User: What is the starting design, and how does it sit on its target?

Expert: It is an antibody Fv against a CheW-like domain-containing protein from Nitrospirota. Every structure and outcome here is computed, and nothing has been measured.

Target: MDEDTRFLILSLDGDSYALPISRLQEITVPRDIHKDDGLSTLFEGAVEYRGRPIPVLNPKKVLNLAGKPGGVLLVVKGAKGPLGVLADEVREIIESNQKPAPVPAGVMDRGIRVFRGLIRHKGELILLLNEDGLVQ

Starting Fv, numbered sequentially along each chain: VH: QVQLQESGPGLVKPSETLSLTCAVSGYSISKKSIWGWIRQPPGKGLEWIGSIIQGQYTYYNPSLKSRVTISVDTSKNQFSLKLSSVTAADTAVYYCAGLSMKKVEKVNWGQGTLVTVSS VL: QSVLTQPPSVSAAPGQKVTISCSGSSSLIEDDYVSWYQQLPGTAPKLLIYDDNNRPSGIPDRFSGSKSGTSATLGITGLQTGDEADYYCGTNDFLVNAVFGGGTKLEIK

Co-folded model of the target and the binder:
Amino acid sequence: MDEDTRFLILSLDGDSYALPISRLQEITVPRDIHKDDGLSTLFEGAVEYRGRPIPVLNPKKVLNLAGKPGGVLLVVKGAKGPLGVLADEVREIIESNQKPAPVPAGVMDRGIRVFRGLIRHKGELILLLNEDGLVQ
Amino acid sequence: QVQLQESGPGLVKPSETLSLTCAVSGYSISKKSIWGWIRQPPGKGLEWIGSIIQGQYTYYNPSLKSRVTISVDTSKNQFSLKLSSVTAADTAVYYCAGLSMKKVEKVNWGQGTLVTVSS
Amino acid sequence: QSVLTQPPSVSAAPGQKVTISCSGSSSLIEDDYVSWYQQLPGTAPKLLIYDDNNRPSGIPDRFSGSKSGTSATLGITGLQTGDEADYYCGTNDFLVNAVFGGGTKLEIK
């Protein structure tokens, strides 16, 4: 009913990550990211999206990954409104007939806040990002 | 050719801390991979103890969680297990194991090391 | 706590076929991926089947996995004396939150 079965596979620093398609509003190119003093250092700034500024998160900073911010802007539905998420590439959309394997709550540090599960795809394990946890 | 080798004391006194190290060769433990510990009491089945994902994110078996710490030393390409307050029930063969997240079919196991908890 | 149930033992003659069952809750079997491991005497376990029915490189096709409802099955055909081992089913074969069955001893008679 509320379970996601389709996922967008994206890349960050050469590795695959996933987001639920149900939360994806747009895939575009980041233009004119401007600084916003109200945003944490995890954000590259804000961009105009349909006449309003939205925050642009750099997941590499959240995940302690190397490299420059990604050149693909994913607009996702966040708990506090639309959120821009930078990725290096969009690789594919997949459909899974099984639920993501859960990441247990309360075990440790940053991984619990930013991941919601693991997805198997073509012999690969892919971390499912928690779009609501990425900003908190 | 990823290879794993357990090391540590084979005998631990009750109430003390069991401490093991797994040396990994042929793959970086901080890359897109999962590394973990599994144990097998003599004549019994396998029990997952805990794991670390991408060298940073640890997950523990809830039944052992209060007593388990898994950590990494990326400079030595090693990861370790500490199990506190041991009893005879913790006597087991301890295996380290790991896999690349890009090729899940290739789970690599160490040879195992027997740890006996006795006075 | 979560439990995967396997028969304690099975036996068969060389050249024959055997199946080993693994049952559990829907969250362990239906909603997760099942793996199978072979443990030869005195050795570490070896992955035979992952993602319910896939074989790693180097595992012969006489080993097969299947899943139906809350039950998973390992099939072994053309039994050889070298197949005498303990066999474990498990979930989460990526070593995170893994649950193992109690194991099945296969005797070749």
């Amino acid at each position: 009913m509320d379970e996601d079965t389709r996922f967008l596979i994206l890349s960050l620093d050469g590795d695959s990550y996933a987001l639920p398609i149900s939360r994806l509003q747009e895939i575009t190119v980041p233009r004119d990211i401007h600084k916003d003093d109200g945003l944490s250092t995890l954000f590259e700034g804000a961009v105009e999206y349909r006449g309003r500024p939205i925050p642009v998160l750099n997941p590499k900073k959240v995940l302690n990954l190397a490299g420059k911010p990604g050149g693909v802007l994913l607009v996702v539905k966040g708990a506090k409104g639309p959120l821009g998420v930078l990725a290096d590439e969009v690789r594919e959309i997949i459909e899974s007939n099984q639920k993501p394997a859960p990441v247990p709550a309360g075990v440790m540090d940053r991984g619990i806040r930013v991941f919601r599960g693991l997805i198997r795809h073509k012999g690969e394990l892919i971390l499912l990002l928690n779009e609501d946890g990425l900003v908190q | 050719q990823v290879q794993l080798q357990e090391s540590g004391p084979g005998l631990v006194k009750p109430s003390e801390t069991l401490s093991l190290t797994c040396a990994v060769s042929g793959y970086s433990i901080s890359k897109k991979s999962i590394w973990g510990w599994i144990r097998q009491p003599p004549g019994k089945g396998l029990e997952w103890i805990g794991s670390i994902i991408q060298g940073q994110y640890t997950y523990y078996n809830p039944s052992l969680k209060s007593r388990v710490t898994i950590s990494v030393d990326t400079s030595k390409n090693q990861f370790s297990l500490k199990l506190s307050s041991v009893t005879a029930a913790d006597t087991a063969v301890y295996y380290c194991a790991g896999l690349s997240m890009k090729k899940v079919e290739k789970v690599n196991w160490g040879q195992g090391t027997l740890v006996t908890v006795s006075s | 706590q979560s439990v995967l149930t396997q028969p304690p033992s099975v036996s068969a003659a060389p050249g024959q076929k055997v199946t080993i069952s693994c049952s559990g809750s829907s969250s362990l079997i239906e909603d997760d991926y099942v793996s199978w491991y072979q443990q030869l005497p005195g050795t570490a376990p070896k992955l035979l089947i992952y993602d319910d029915n896939n074989r790693p490189s180097g595992i012969p096709d006489r080993f097969s996995g299947s899943k139906s409802g809350t039950s998973a099955t390992l099939g072994i055909t053309g039994l050889q004396t070298g197949d005498e081992a303990d066999y474990y089913c498990g979930t989460n074969d990526f070593l995170v939150n893994a649950v193992f069955g109690g194991g099945t001893k296969l005797e070749i008679k």

Heavy-chain CDR-H3 pairs backbones with target Gly123 and Leu125, while CDR-H2 covers a largely hydrophobic patch including Val103, Val107 and Phe115. Light-chain Tyr33, Asp51 and Asp93 surround target Arg120. Each round edits the parent, the best design so far.

User: Does heavy-chain Tyr57 to Gly leave binding intact?

Expert: No, it is predicted to impair binding. This CDR-H2 ring rests against target Gly111 and Phe115, whereas glycine only grazes Met108. Heavy-chain Gln56 reaches Phe115 instead, apparently a poor substitute.

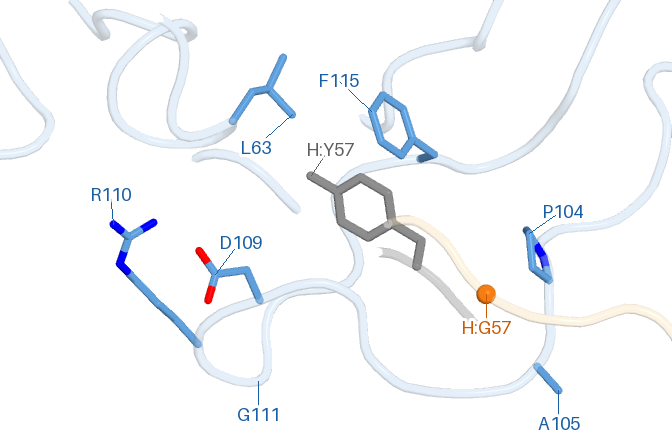
Heavy-chain Tyr57 to Gly near target Gly111 and Phe115, with the old side chain gray, the new orange and target residues blue. Each close-up shows one of several predicted models, with close polar atoms joined by dashes; the text follows the consensus of the predictions, so the two can differ.

User: Would heavy-chain Tyr57 to Leu and Tyr59 to Arg, with light-chain Asp51 to Arg and Asp93 to Gly, keep, gain or lose binding?

Expert: They are likely to lose a great deal, and no reliable pose emerges. Two packing rings and both acidic partners of target Arg120 disappear together, so no single edit can be blamed.

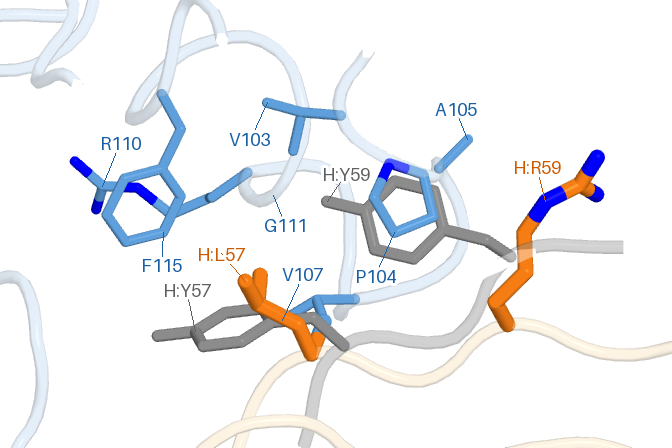
Heavy-chain Tyr57 to Leu and Tyr59 to Arg near target Val103 and Phe115.

User: Categorise heavy-chain Tyr57 to Phe: affinity-enhancing, affinity-reducing or affinity-neutral.

Expert: Affinity-enhancing, by prediction, and it becomes the parent. The ring keeps target Phe115 and trades Gly111 for Leu63, while heavy-chain Gln56 gains a hydrogen bond to target Asn64. This oily patch seems to prefer a ring without the hydroxyl.

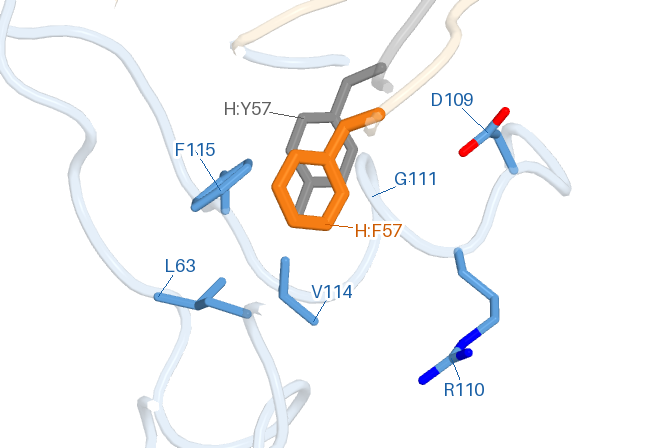
Heavy-chain Tyr57 to Phe near target Leu63 and Phe115.

User: Does binding survive heavy-chain Ile53 to Lys, Tyr59 to Phe and Lys102 to Ser, with light-chain Asp51 to Phe?

Expert: No, it is predicted to suffer badly, and the placement is uncertain. Possible causes include putting a charge where Ile53 meets target Leu127 and removing a salt bridge to target Arg120.

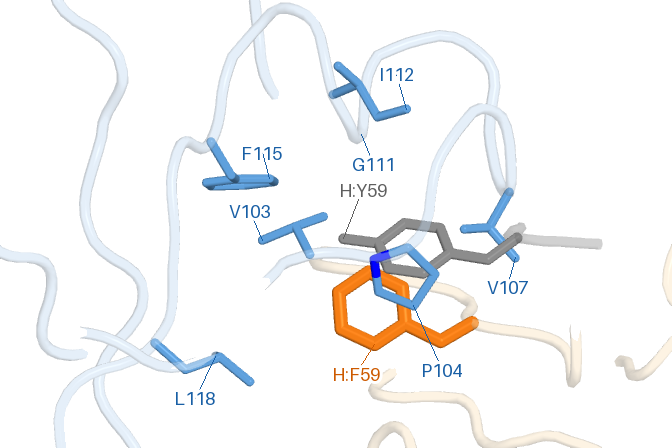
Heavy-chain Tyr59 to Phe near target Val103 and Val107.

User: Is heavy-chain Tyr59 to Arg alone expected to keep, gain or lose binding?

Expert: It is likely to lose binding. This CDR-H2 residue moves from target Val103 to Pro104, the pose shifts, and heavy-chain Phe57 leaves target Leu63. A flexible, charged side chain probably suits this nonpolar surface less than a ring.

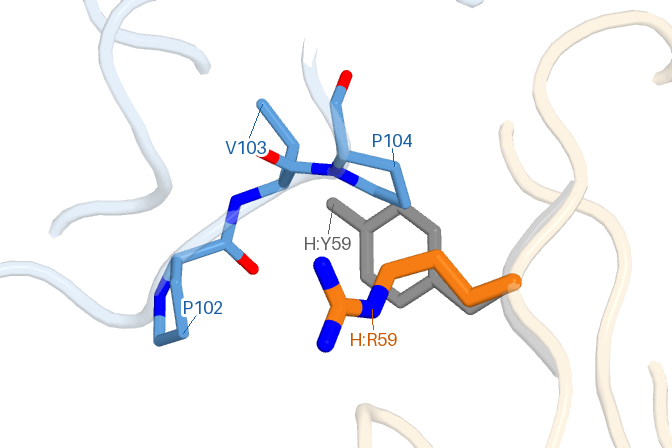
Heavy-chain Tyr59 to Arg near target Val103 and Pro104, with the old binder laid onto the new pose.

User: How would you categorise heavy-chain Tyr59 to Arg, Leu99 to Phe, Lys103 to Thr and Glu105 to Val?

Expert: As strongly affinity-reducing in the prediction, with no dependable pose. Arg59 is already unfavorable alone. The edited CDR-H3 residues have little or no target contact in the parent, so contacts don't explain the larger drop.

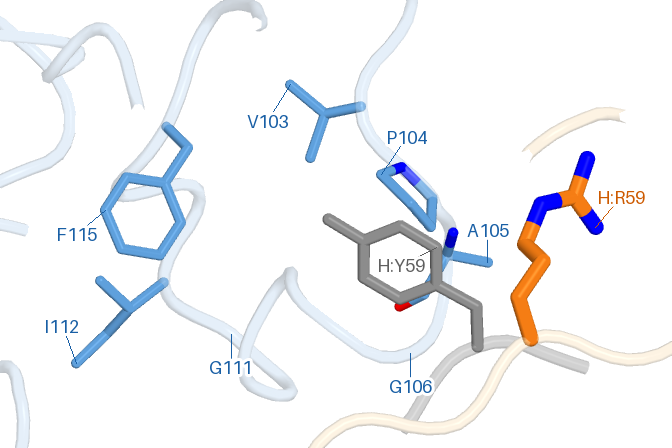
Heavy-chain Tyr59 to Arg near target Val103 and Pro104.

User: Do heavy-chain Thr58 to Asp, Lys103 to Arg and Glu105 to Tyr, with light-chain Phe94 to Leu, leave binding intact?

Expert: No, modelled binding weakens and the pose shifts. The heavy-chain positions are peripheral before and after. In CDR-L3, Phe94 lies against target Ala101, Leu118, Arg120 and Leu125, while leucine finds no stable contact, making it a plausible but unproven cause.

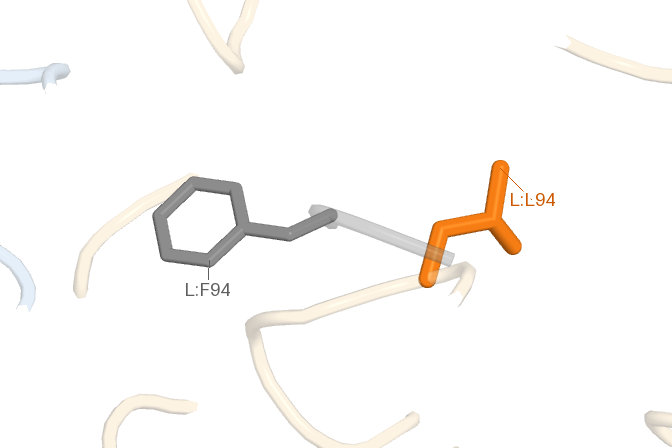
Light-chain Phe94 to Leu, with the old binder laid onto the new pose and no target residue close enough to draw.

User: Would light-chain Phe94 to Ile alone keep, gain or lose binding?

Expert: A loss is expected. Isoleucine also fails to hold those target residues, and heavy-chain Phe57 slips off target Leu63. Hydrophobicity seems insufficient without the ring's reach.

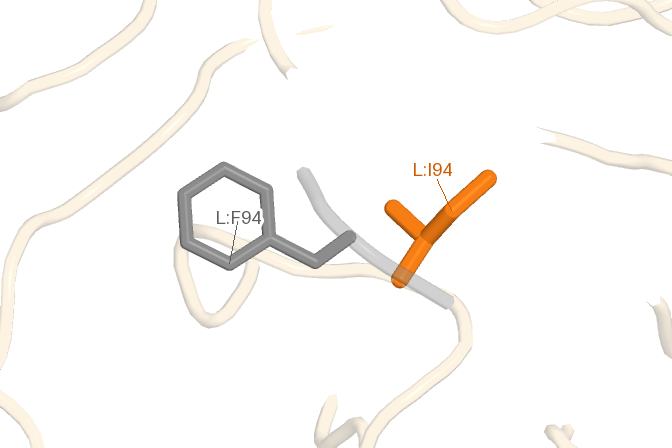
Light-chain Phe94 to Ile, with the old binder laid onto the new pose and no target residue close enough to draw.

User: Categorise light-chain Asp32 to Pro.

Expert: Affinity-neutral, as predicted, so the parent stays. This CDR-L1 residue brushes target Pro102 before and Gln98 after. Light-chain Phe94 loses much of its packing, and the contacts don't explain why that costs so little.

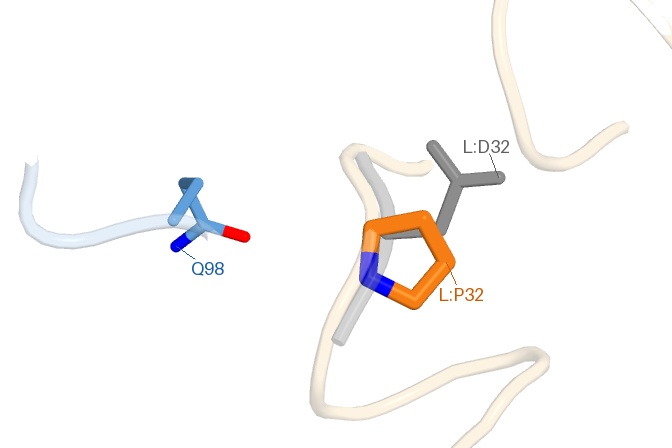
Light-chain Asp32 to Pro near target Gln98.

User: Does binding hold with heavy-chain Lys32 to Pro and light-chain Pro56 to Ala, Val96 to Leu and Ala98 to Thr?

Expert: Yes, and it is predicted to improve, so all four enter the parent. In CDR-H1, Pro32 stays against target Asp15 but gives up Leu127 and a hydrogen bond to the Ser16 backbone. Light-chain Thr98 grazes target Pro104 and Val107, while Ala56 and Leu96 make no steady contact. The pose shifts: heavy-chain Lys31 forms a salt bridge with target Asp15, and heavy-chain Trp48 and Ile53 reach target Val107 and Phe115 respectively. That reseating may explain the gain, though no edit is isolated.

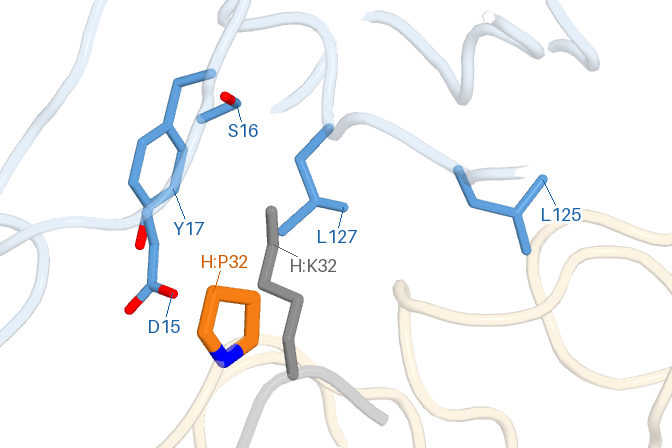
Heavy-chain Lys32 to Pro near target Asp15, Ser16 and Leu127.

User: Would heavy-chain Phe57 to Ile and Tyr59 to Phe, with light-chain Asp32 to Asn and Tyr33 to Leu, keep, gain or lose binding?

Expert: A large loss is likely, and no trustworthy pose remains. The edits remove the Phe57 ring from target Leu63, Val114 and Phe115, and Tyr33's hydrogen bond to the target Lys99 backbone. Either could matter.

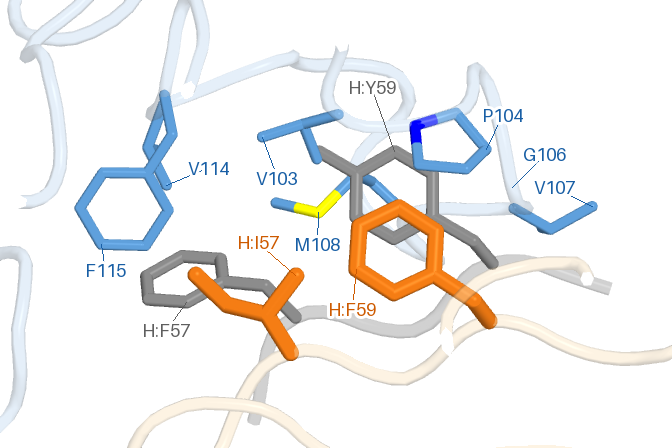
Heavy-chain Tyr59 to Phe and Phe57 to Ile near target Val107, Val114 and Phe115.

User: Which category fits light-chain Asp51 to Gln?

Expert: Sharply affinity-reducing, by prediction. In CDR-L2, glutamine still touches target Arg120, but a hydrogen bond replaces the salt bridge. Heavy-chain Tyr60 also loses its backbone pairing with target Met108. The negative charge appears to matter beyond hydrogen bonding alone.

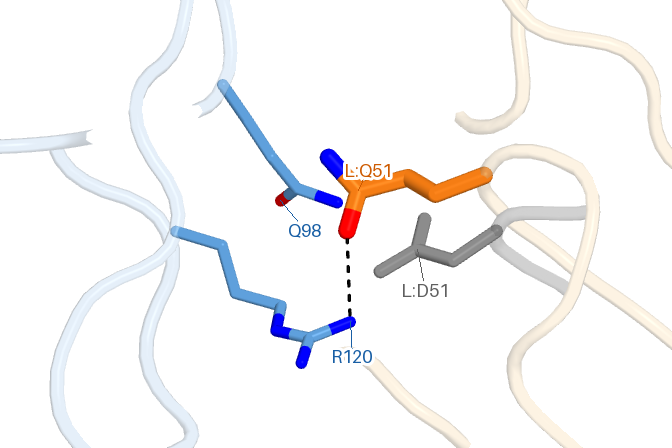
Light-chain Asp51 to Gln near target Gln98 and Arg120.

User: Do heavy-chain Ile53 to Thr and Tyr59 to Ser, with light-chain Asp93 to Gln and Phe94 to Leu, preserve binding?

Expert: No, predicted binding falls steeply, with the pose unresolved. Side chains covering target Val107, Phe115 and Leu118 shrink, and Asp93's charge beside target Arg120 disappears. Their separate costs are unknown.

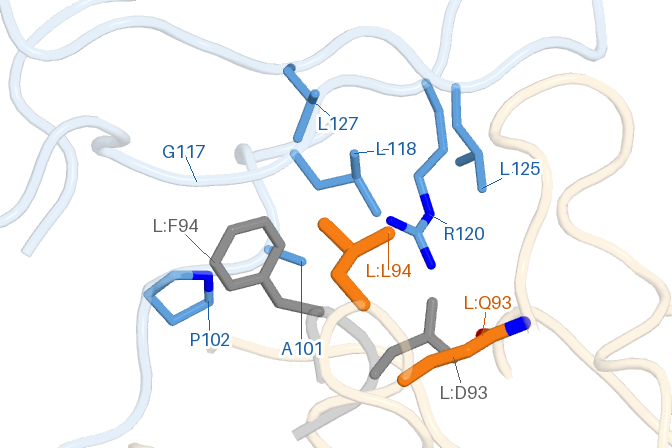
Light-chain Phe94 to Leu and Asp93 to Gln near target Leu118 and Arg120, with the variant laid onto the earlier pose.

User: Should heavy-chain Val104 to Ile keep, gain or lose binding?

Expert: It is likely to lose binding. This CDR-H3 residue keeps its backbone bond to target Gly123 and adds packing on Glu124, but heavy-chain Lys31, Trp48 and Tyr59 lose contacts elsewhere. The extra bulk may nudge the Fv out of position.

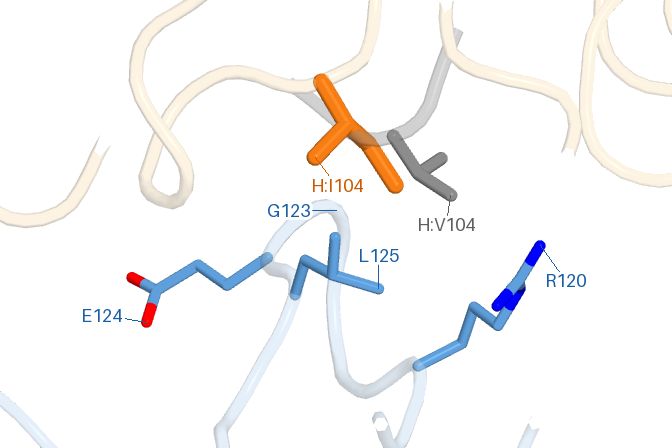
Heavy-chain Val104 to Ile near target Gly123, Glu124 and Leu125.

User: Categorise heavy-chain Lys31 to Arg and Pro32 to Ala, with light-chain Asp32 to Asn and Tyr33 to Phe.

Expert: Strongly affinity-reducing in the model, with no credible pose. Though mostly conservative, the edits alter residues meeting target Asp15, Lys99 and Pro102 all at once, which obscures the cause.

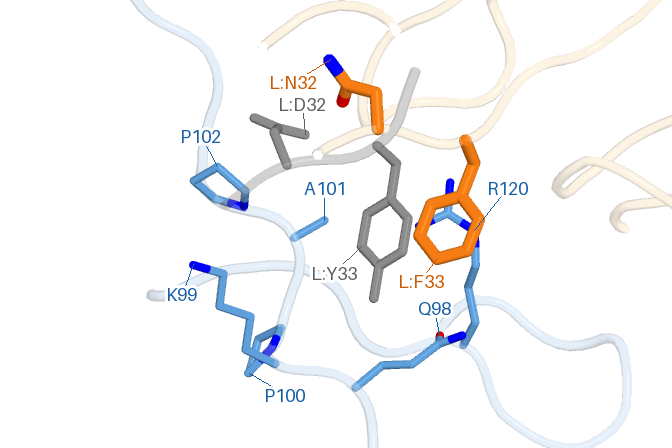
Light-chain Tyr33 to Phe and Asp32 to Asn near target Lys99, Pro102 and Arg120.

User: Does light-chain Tyr33 to Phe alone leave binding intact?

Expert: No, it is predicted to impair binding severely. Phenylalanine keeps target Ala101 but loses the hydrogen bond to the Lys99 backbone and the packing on Lys99 and Arg120. The hydroxyl probably anchors this ring, and its removal could account for the previous round too.

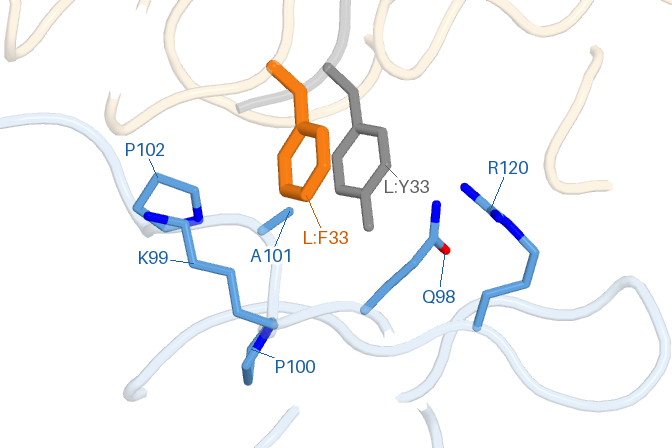
Light-chain Tyr33 to Phe near target Lys99, Ala101 and Arg120.

User: Which design comes out best?

Expert: The one with heavy-chain Lys32 to Pro and Tyr57 to Phe, plus light-chain Pro56 to Ala, Val96 to Leu and Ala98 to Thr. Its predicted binding is far better than the starting design's, and its interface is confidently modelled.

Final Fv: VH: QVQLQESGPGLVKPSETLSLTCAVSGYSISKPSIWGWIRQPPGKGLEWIGSIIQGQFTYYNPSLKSRVTISVDTSKNQFSLKLSSVTAADTAVYYCAGLSMKKVEKVNWGQGTLVTVSS VL: QSVLTQPPSVSAAPGQKVTISCSGSSSLIEDDYVSWYQQLPGTAPKLLIYDDNNRASGIPDRFSGSKSGTSATLGITGLQTGDEADYYCGTNDFLLNTVFGGGTKLEIK

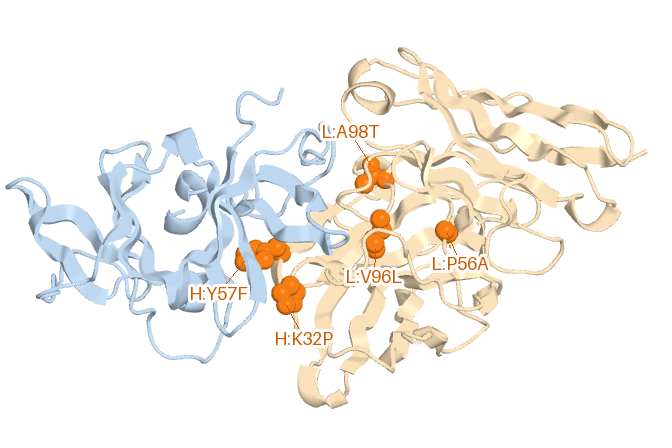
The final complex, with the target pale blue, the binder pale orange and side chains that differ from the start as orange spheres.

User: What does this target want from a binder?

Expert: The predictions favor rings on its hydrophobic surfaces: heavy-chain Phe57 on target Leu63 and Phe115, heavy-chain Tyr59 on target Val107, and light-chain Phe94 between target Pro104 and Leu118. Around target Arg120, they favor light-chain Asp51 for its charge and Tyr33 for its hydroxyl bond to the nearby Lys99 backbone. Light-chain Asp93 and heavy-chain Lys31 also form salt bridges, though neither is tested alone. Along target Gly123 and Leu125, they favor CDR-H3 backbone pairing with a compact heavy-chain Val104.

They argue against shrinking those rings, placing arginine at heavy-chain 59, neutralising light-chain Asp51, removing the light-chain Tyr33 hydroxyl, or changing several contact residues at once.